# Mutating a nanobody against an ArpU family phage transcriptional regulator

The site posed a mixed chemical problem: its helices interspersed lysines and arginines with aromatic rings, beside a loop with exposed backbone groups. A binder had to cover nonpolar surface while satisfying charges and hydrogen bonds. The target was an ArpU family phage packaging/lysis transcriptional regulator from Paenibacillus, possibly a single domain of it. All structures and outcomes here were computed, not measured.

Target: MVVITEDKLEWRRVKNVFMKYKENELYLKESDLPKVTENYQLSMTFQGTEIHFTPEYKLKIQEAKRYNAAVVTCVNRLSEMERKIIIPSYMGNDYIPPWQIFEQLHIGRTQFYTLKSKAIGKLYVLFQTENLK

Starting nanobody: QVQLQESGGGLVQAGGSLRLSCAASGSIFDIDRMGWYRQAPGKQRELVAHSFEVKPPKYADSVKGRFTISRDNAKNTVYLQMNSLKPEDTAVYYCNALAATTPYSEDDYWGQGTQVTVSS

The predicted pose of the binder on its target:
């Protein structure tokens, strides 16, 4: 039984976390953004904060880094195939149609959506463990 | 089944504004993207704008800076604010959504279209 395949609210909450993740990227340098590794994991490396920002803006940057690092940690706990689905779906800048993702992965449409639903169910639990809203 | 209903089309003078709405209804589990296409007489249907739930919206070059797409996920409704309208914007505007009725598949749905006419 898939954990969240019938719960619209859980899907919406997972998507809201990714919406905030993308909003937070507006406060980050390109070098702070995660990079995809060979095993399709995410690697984030933070550089020092620019000293010329106001204290309020520095706080926004720190909160964005903390939040997004926690999201990355949760995504890295997914299986490799689940990451290959989730990362292009929610974490890049370009929209990639689902058919292009499952075609590139050499999996069928049904298998793709089954894996996506399973990944979203795992992220719902993982995001709550990390207190991500 | 998912149904899309457009509204807000009409006749407007060049330089004017219109706001299109498109409401999705039916057995909806989730909606991935919603957007607007348009088709002028004798031309092929072209993308105007896409709204995505988590990623920034995408616009055709011809409408950037003049059109704004927005989305109300609670109402499954997408809006297209069209400012600084030109006669070249005259077309039938179609709503499109990639939507799921179950968690296991998504399909494209289309509205019937709404006419936008921009006079000189």
């Amino acid at each position: 039984m898939v954990v969240i395949t019938e719960d619209k609210l859980e899907w919406r909450r997972v998507k809201n976390v990714f919406m905030k993740y993308k909003e937070n990227e507006l406060y980050l340098k390109e070098s702070d953004l995660p990079k995809v590794t060979e095993n399709y994991q995410l690697s984030m490396t933070f550089q020092g904060t620019e000293i010329h920002f106001t204290p309020e803006y520095k706080l926004k940057i720190q909160e964005a880094k903390r939040y997004n690092a926690a999201v990355v940690t949760c995504v890295n706990r997914l299986s490799e195939m689940e990451r290959k689905i989730i990362i292009p779906s929610y974490m890049g800048n370009d929209y990639i149609p689902p058919w292009q993702i499952f075609e590139q992965l050499h999996i069928g449409r049904t298998q793709f959506y089954t894996l996506k639903s399973k990944a979203i169910g795992k992220l719902y639990v993982l995001f709550q463990t990390e207190n991500l809203k | 089944q998912v149904q899309l209903q457009e509204s807000g089309g009409g006749l407007v003078q060049a330089g004017g504004s219109l706001r299109l709405s498109c409401a999705a209804s039916g057995s909806i589990f989730d909606i991935d993207r919603m957007g607007w296409y348009r088709q002028a007489p004798g031309k092929q249907r072209e993308l105007v704008a896409h709204s995505f739930e988590v990623k920034p919206p995408k616009y055709a070059d011809s409408v950037k800076g003049r059109f704004t797409i927005s989305r109300d996920n609670a109402k499954n409704t997408v809006y297209l604010q069209m400012n600084s309208l030109k006669p070249e914007d005259t077309a039938v505007y179609y709503c499109n959504a990639l939507a799921a009725t179950t968690p296991y598949s998504e399909d494209d749905y289309w509205g019937q279209g709404t006419q936008v006419t921009v006079s000189s």

Numbering is sequential along each chain, not by an antibody scheme. Each trial mutated the running best, initially the starting nanobody, and was compared with it.

## Trial 1: aspartate 30 to tryptophan, aspartate 32 to methionine, valine 54 to tyrosine

With these mutations, the complex was predicted to be far less stable. In CDR1, Asp30 had formed a salt bridge with target Lys15, and Asp32 a hydrogen bond with target Tyr95. Val54 in CDR2 had rested against target Phe18, Met19 and Tyr90. No reliable pose emerged, leaving lost polar pairing and added bulk as possible causes.

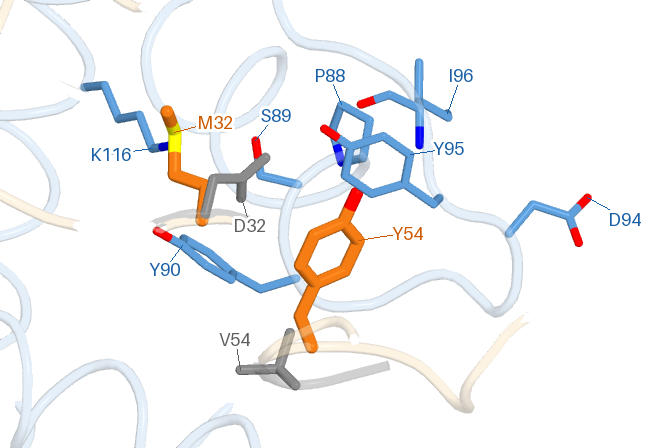
Valine 54 to tyrosine and aspartate 32 to methionine, overlaid on the earlier pose near target Tyr90 and Tyr95, with old side chains gray, new ones orange and target residues blue. The close-ups each come from a single predicted structure, whose polar contacts are dashed; some don't hold up in repeat predictions, and the text doesn't count them.

## Trial 2: leucine 98 to valine

The consequence of this CDR3 mutation was much worse predicted binding. Leu98 had lain against target Pro98. The variant could not be placed with confidence, perhaps because the shorter, β-branched valine could not reach the proline.

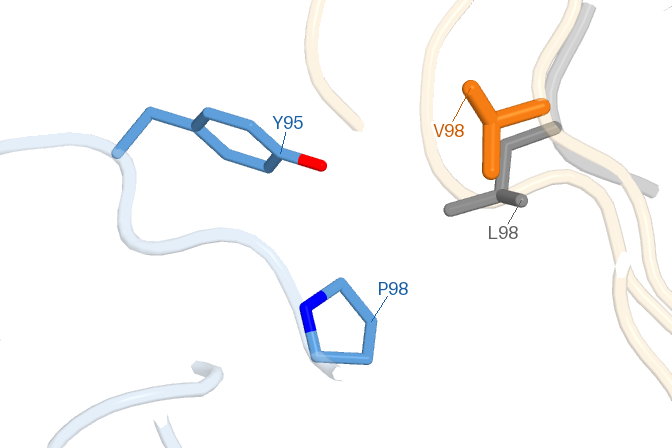
Leucine 98 to valine, with target Tyr95 and Pro98.

## Trial 3: phenylalanine 29 to valine, aspartate 32 to asparagine, proline 56 to serine

Upon these mutations, the modelled complex formed far less readily. Phe29 in CDR1 had covered target Glu6, Asp7, Lys8 and Trp11, while Pro56 in CDR2 only grazed target Asn93. The pose became uncertain. Losing the ring was a plausible cause, inseparable from losing Asp32's charge or the proline's rigidity.

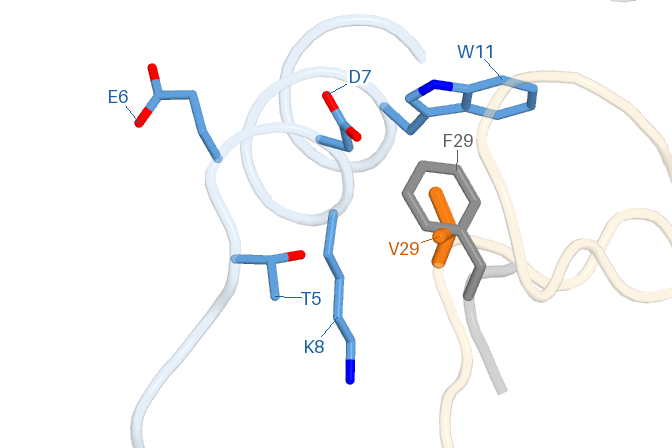
Phenylalanine 29 to valine, with target Asp7, Lys8 and Trp11.

## Trial 4: serine 105 to aspartate

The predicted binding verdict on this CDR3 mutation was neutral. Serine had scarcely reached target Arg109, whereas aspartate formed a salt bridge with it. That arginine already paired with binder Asp107, so a second acid may have added little. Serine was retained.

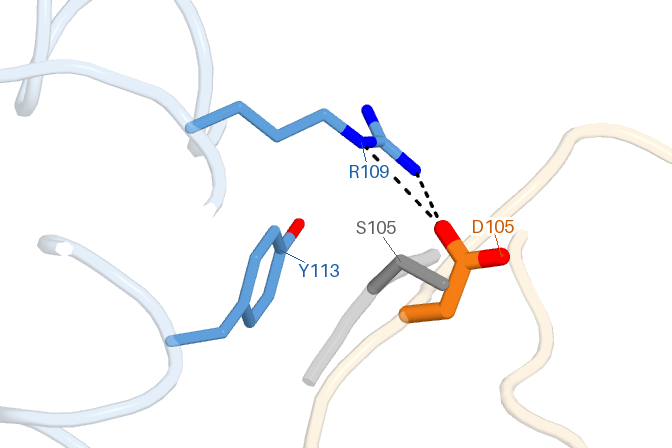
Serine 105 to aspartate, with target Arg109 and Tyr113.

## Trial 5: proline 103 to isoleucine, tyrosine 104 to tryptophan

Given this pair, the complex was expected to be much less stable. Both CDR3 residues had only brushed the target, near its Tyr113, and those contacts did not explain why the variant lacked a dependable pose. Loop shape may have changed.

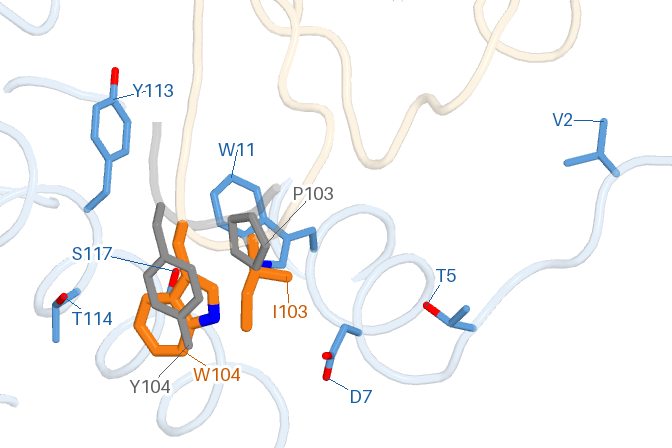
Proline 103 to isoleucine and tyrosine 104 to tryptophan, with target Trp11, Tyr113 and Thr114.

## Trial 6: aspartate 30 to glutamate, phenylalanine 52 to leucine

These mutations worsened predicted binding. The pose shifted, and Glu30 left target Trp11 and Lys15 for target Pro98, Tyr113 and Lys116. Leu52 in CDR2 lost the phenylalanine's contact with target Tyr95. Hydrogen bonds from the binder's Ile28 backbone and Asp32 also disappeared, apparently outweighing the new contacts.

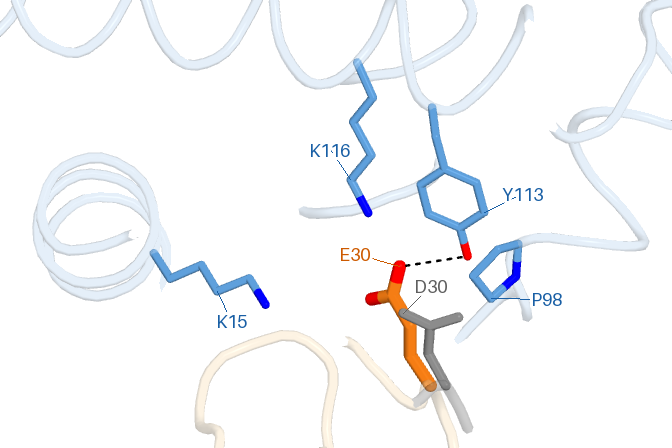
Aspartate 30 to glutamate, with the old binder overlaid on the new pose near target Lys15, Tyr113 and Lys116.

## Trial 7: valine 54 to isoleucine

Upon this mutation, the complex was predicted to form more readily. Isoleucine kept valine's contacts with target Phe18, Met19 and Tyr90 and also reached target Lys15 and Lys22. The extra carbon probably filled this largely nonpolar patch better. Binder Glu53 gained a salt bridge with target Arg12, and Asp32 settled against target Tyr95. This became the running best.

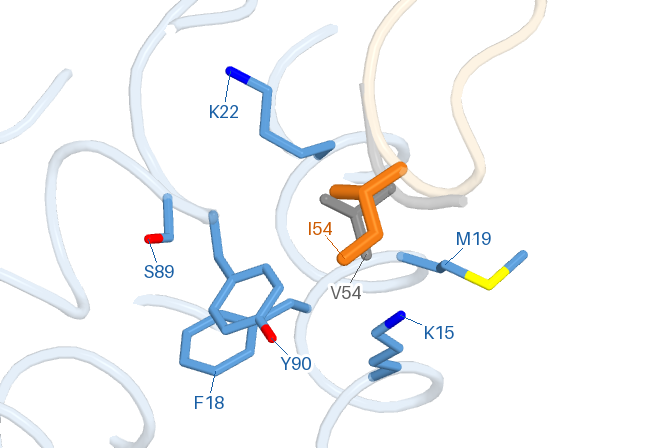
Valine 54 to isoleucine, with target Phe18, Met19, Lys22 and Tyr90.

## Trial 8: phenylalanine 29 to leucine, isoleucine 54 to lysine

For this pair, the computed verdict was strongly unfavorable. No credible pose was found. Leucine removed the ring beside target Trp11, and lysine brought positive charge to a patch flanked by target Lys15 and Lys22. Either could have been responsible.

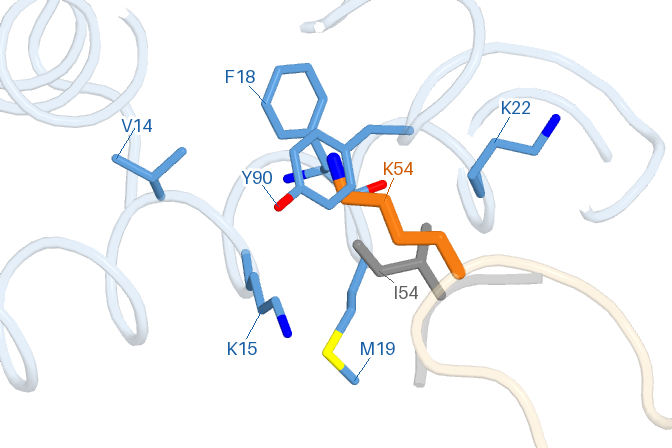
Isoleucine 54 to lysine, overlaid on the earlier pose near target Lys15, Phe18 and Lys22.

## Trial 9: aspartate 30 to phenylalanine, phenylalanine 52 to isoleucine

With these mutations, predicted stability fell sharply. Phe30 still touched target Trp11 but could not pair with target Lys15. Ile52 still met target Tyr95, although Asp32 no longer packed there. Nonpolar contact seemingly could not replace the salt bridge, the ring at 52, or both.

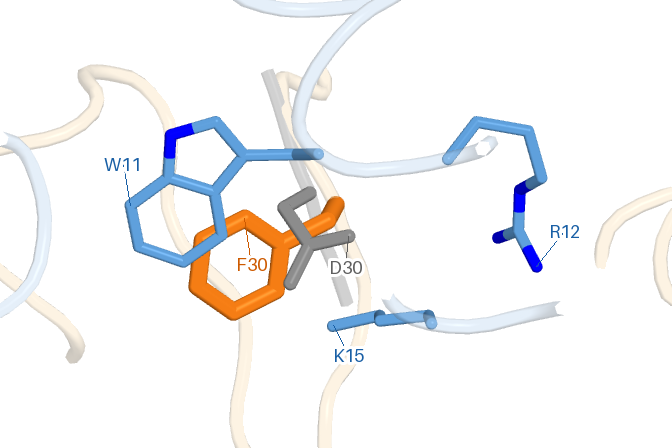
Aspartate 30 to phenylalanine, with target Trp11, Arg12 and Lys15.

## Trial 10: isoleucine 31 to alanine, tyrosine 104 to glutamate, serine 105 to glutamate

The consequence here was much weaker predicted binding. The original residues had made only glancing contacts. Glu104 now lay against target Tyr113, while Ala31 in CDR1 and Glu105 found no lasting partner. Binder Asp32 lost target Tyr95 and Asp107 lost target Arg109, suggesting indirect disruption of both loops.

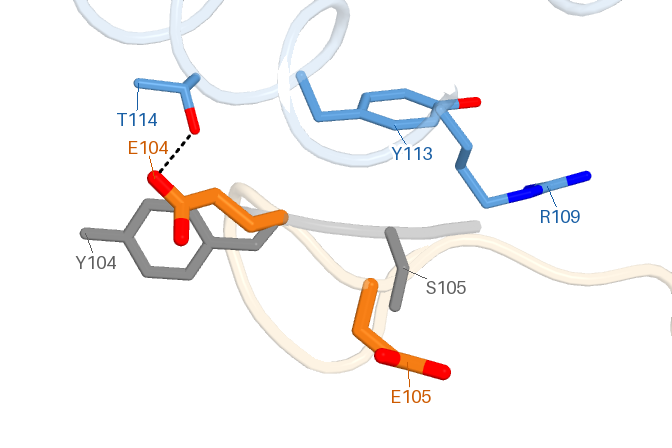
Tyrosine 104 to glutamate and serine 105 to glutamate, with target Arg109, Tyr113 and Thr114.

## Trial 11: arginine 33 to histidine, glutamate 106 to aspartate

Upon these mutations, the modelled complex formed much less readily. Arg33 in CDR1 had packed against and hydrogen-bonded to target Tyr95. Glu106 in CDR3 had done likewise with target Tyr113, its backbone bonding to target Arg109. Both replacements were shorter, but without a trustworthy pose neither could be singled out.

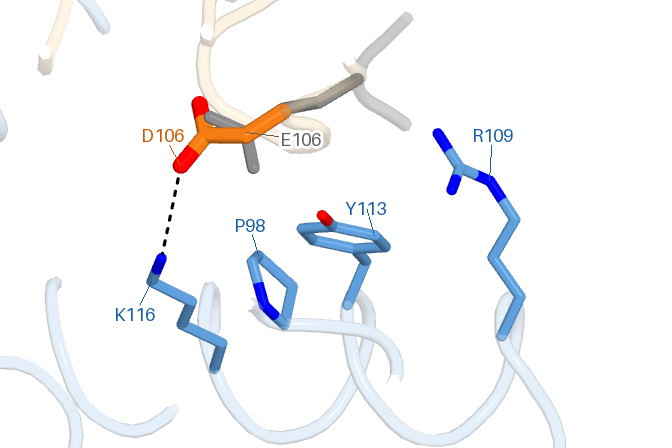
Glutamate 106 to aspartate, with target Arg109 and Tyr113.

## Trial 12: phenylalanine 29 to aspartate, arginine 33 to isoleucine, tyrosine 104 to glutamate

The predicted verdict on this set was heavily unfavorable. The pose was unresolved. Aspartate replaced a ring with an acid near target Asp7, and isoleucine could not reproduce arginine's hydrogen bond to target Tyr95. The contribution of Glu104 remained unknown.

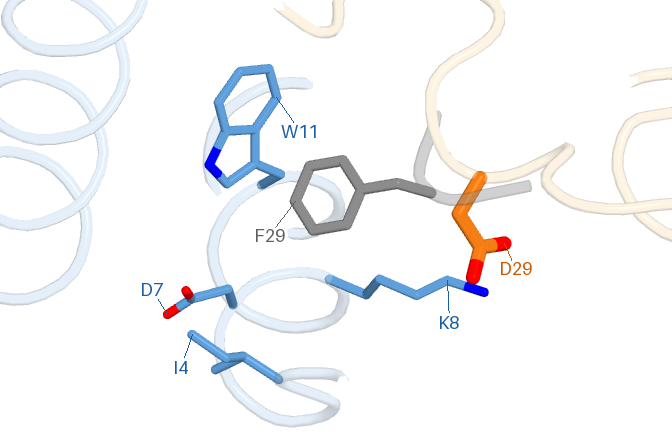
Phenylalanine 29 to aspartate, overlaid on the earlier pose near target Asp7, Lys8 and Trp11.

## Trial 13: phenylalanine 52 to tyrosine, lysine 55 to arginine, glutamate 106 to alanine

With these mutations, the complex was predicted to be more stable. Tyr52 preserved the aromatic contact with target Tyr95. In CDR2, Lys55 had hydrogen-bonded to the backbone of target Pro88 and Asp94. Arginine, with more donors, added the backbone of target Ser89 and Gly92 and leaned on target Tyr95. Ala106 lost the hydrogen bond to target Tyr113 but kept that packing and the backbone bond to target Arg109. All three were carried forward, their separate effects unknown.

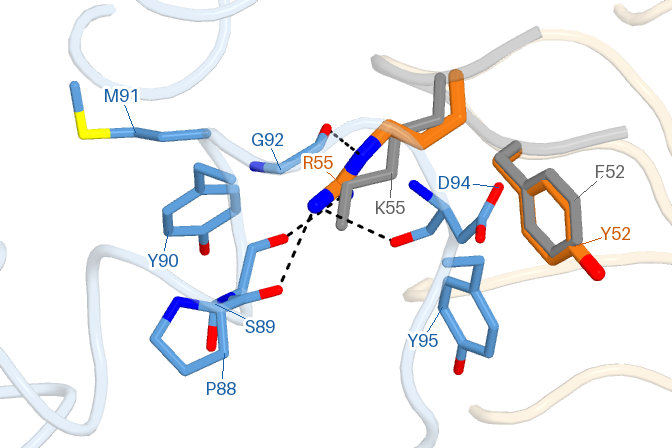
Lysine 55 to arginine and phenylalanine 52 to tyrosine, with target Pro88, Ser89, Gly92, Asp94 and Tyr95.

## Trial 14: isoleucine 54 to valine, serine 105 to arginine, alanine 106 to glutamate

This combination worsened predicted binding. Val54 gave up target Lys22, while Glu106 regained its hydrogen bond to target Tyr113. Arg105, like serine, remained peripheral, but binder Asp107 lost its salt bridge with target Arg109, possibly disturbed by the added positive charge.

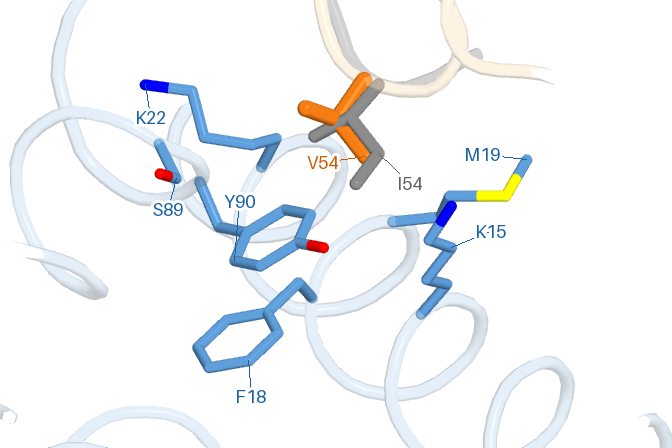
Isoleucine 54 to valine, with target Phe18, Met19, Lys22 and Tyr90.

## Trial 15: arginine 55 to histidine, threonine 102 to asparagine

Upon these mutations, the modelled complex formed more readily. His55 kept hydrogen bonds to the backbone of target Gly92 and Asp94 and packing on target Asp94 and Tyr95, but relinquished target Pro88, Ser89 and Tyr90. Neither threonine nor asparagine at 102 in CDR3 held a steady contact. The contacts thus did not explain the gain. Both mutations entered the running best.

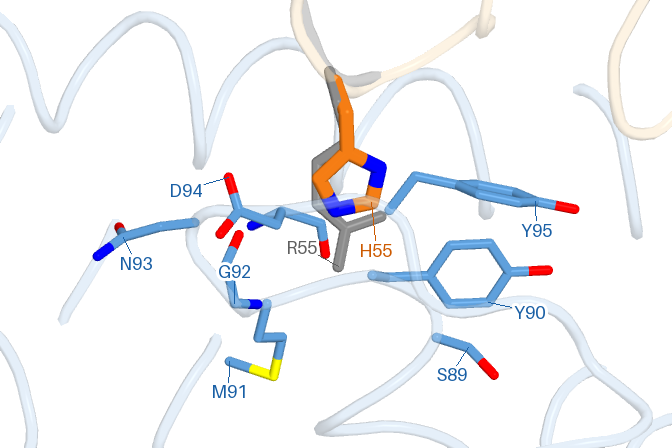
Arginine 55 to histidine, with target Gly92, Asp94 and Tyr95.

## Trial 16: tyrosine 104 to arginine

The computed verdict on this mutation was neutral. Both side chains only skimmed target Thr110, Tyr113 and Thr114, consistent with a position at the interface's edge. Tyrosine was retained.

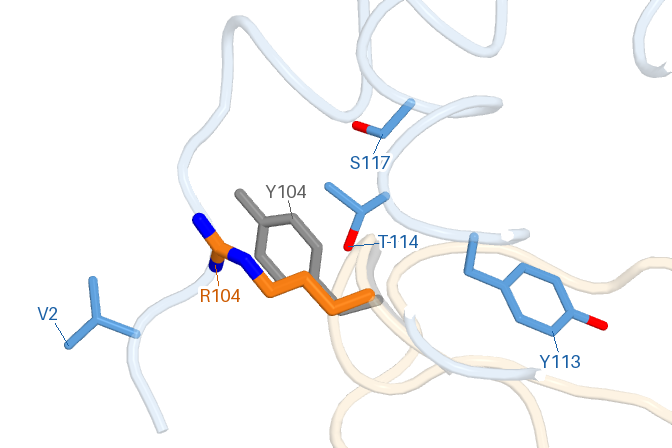
Tyrosine 104 to arginine, with target Tyr113, Thr114 and Ser117.

## Trial 17: phenylalanine 29 to tyrosine, leucine 98 to aspartate, aspartate 107 to glutamine

Given these mutations, the complex was expected to be far less stable. Tyr29 gained a hydrogen bond to target Trp11 but lost target Ile4. Asp98 abandoned target Pro98, and neutral Gln107 in CDR3 lost the salt bridge with target Arg109. Binder Arg33 and His55 also shed contacts. The result at 98 agreed with a need for nonpolar reach, although it was not isolated here.

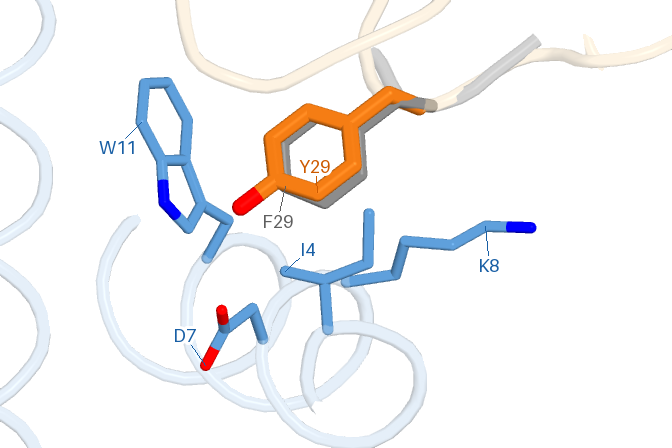
Phenylalanine 29 to tyrosine, with target Ile4, Asp7, Lys8 and Trp11.

## The final design

The overall best came from trial 15, differing from the start by Tyr52, Ile54, His55, Asn102 and Ala106. Its interface was modelled with confidence, and its predicted binding was far better than the starting nanobody's.

Final nanobody: QVQLQESGGGLVQAGGSLRLSCAASGSIFDIDRMGWYRQAPGKQRELVAHSYEIHPPKYADSVKGRFTISRDNAKNTVYLQMNSLKPEDTAVYYCNALAATNPYSADDYWGQGTQVTVSS

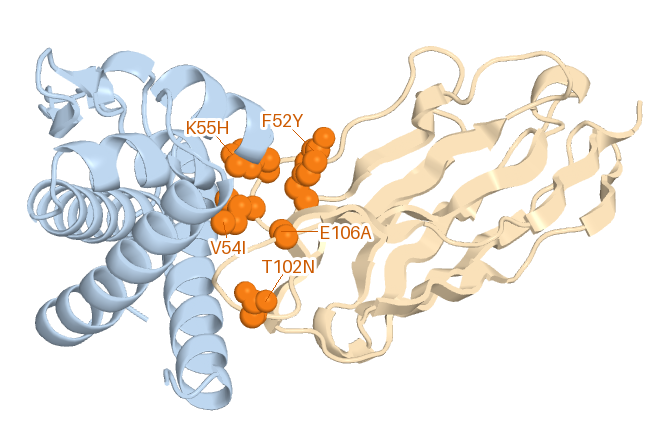
The final complex, with the target pale blue, the binder pale orange and side chains differing from the start as orange spheres.

## What the target wants from a binder

The predictions favored nonpolar side chains of the right size: isoleucine at 54 against target Phe18, Met19 and Tyr90, and leucine at 98 against target Pro98. These two preferences rested on single mutations.

Combined mutations suggested the rest. The better designs kept phenylalanine at 29 beside target Trp11, surrounded target Tyr95 with Asp32, Arg33 and an aromatic residue at 52, and offered the target loop's backbone a hydrogen-bond donor at 55, finally histidine. Acids at binder positions 30, 53 and 107 paired with target Lys15, Arg12 and Arg109. Alanine sufficed at 106, where the bond to target Arg109 came from the backbone.

The predictions argued against shortening Leu98 and, less directly, against removing the rings at 29 and 52, charging positions 54 or 98, or giving up established salt bridges. Single charged substitutions at 104 and 105 brought no predicted gain.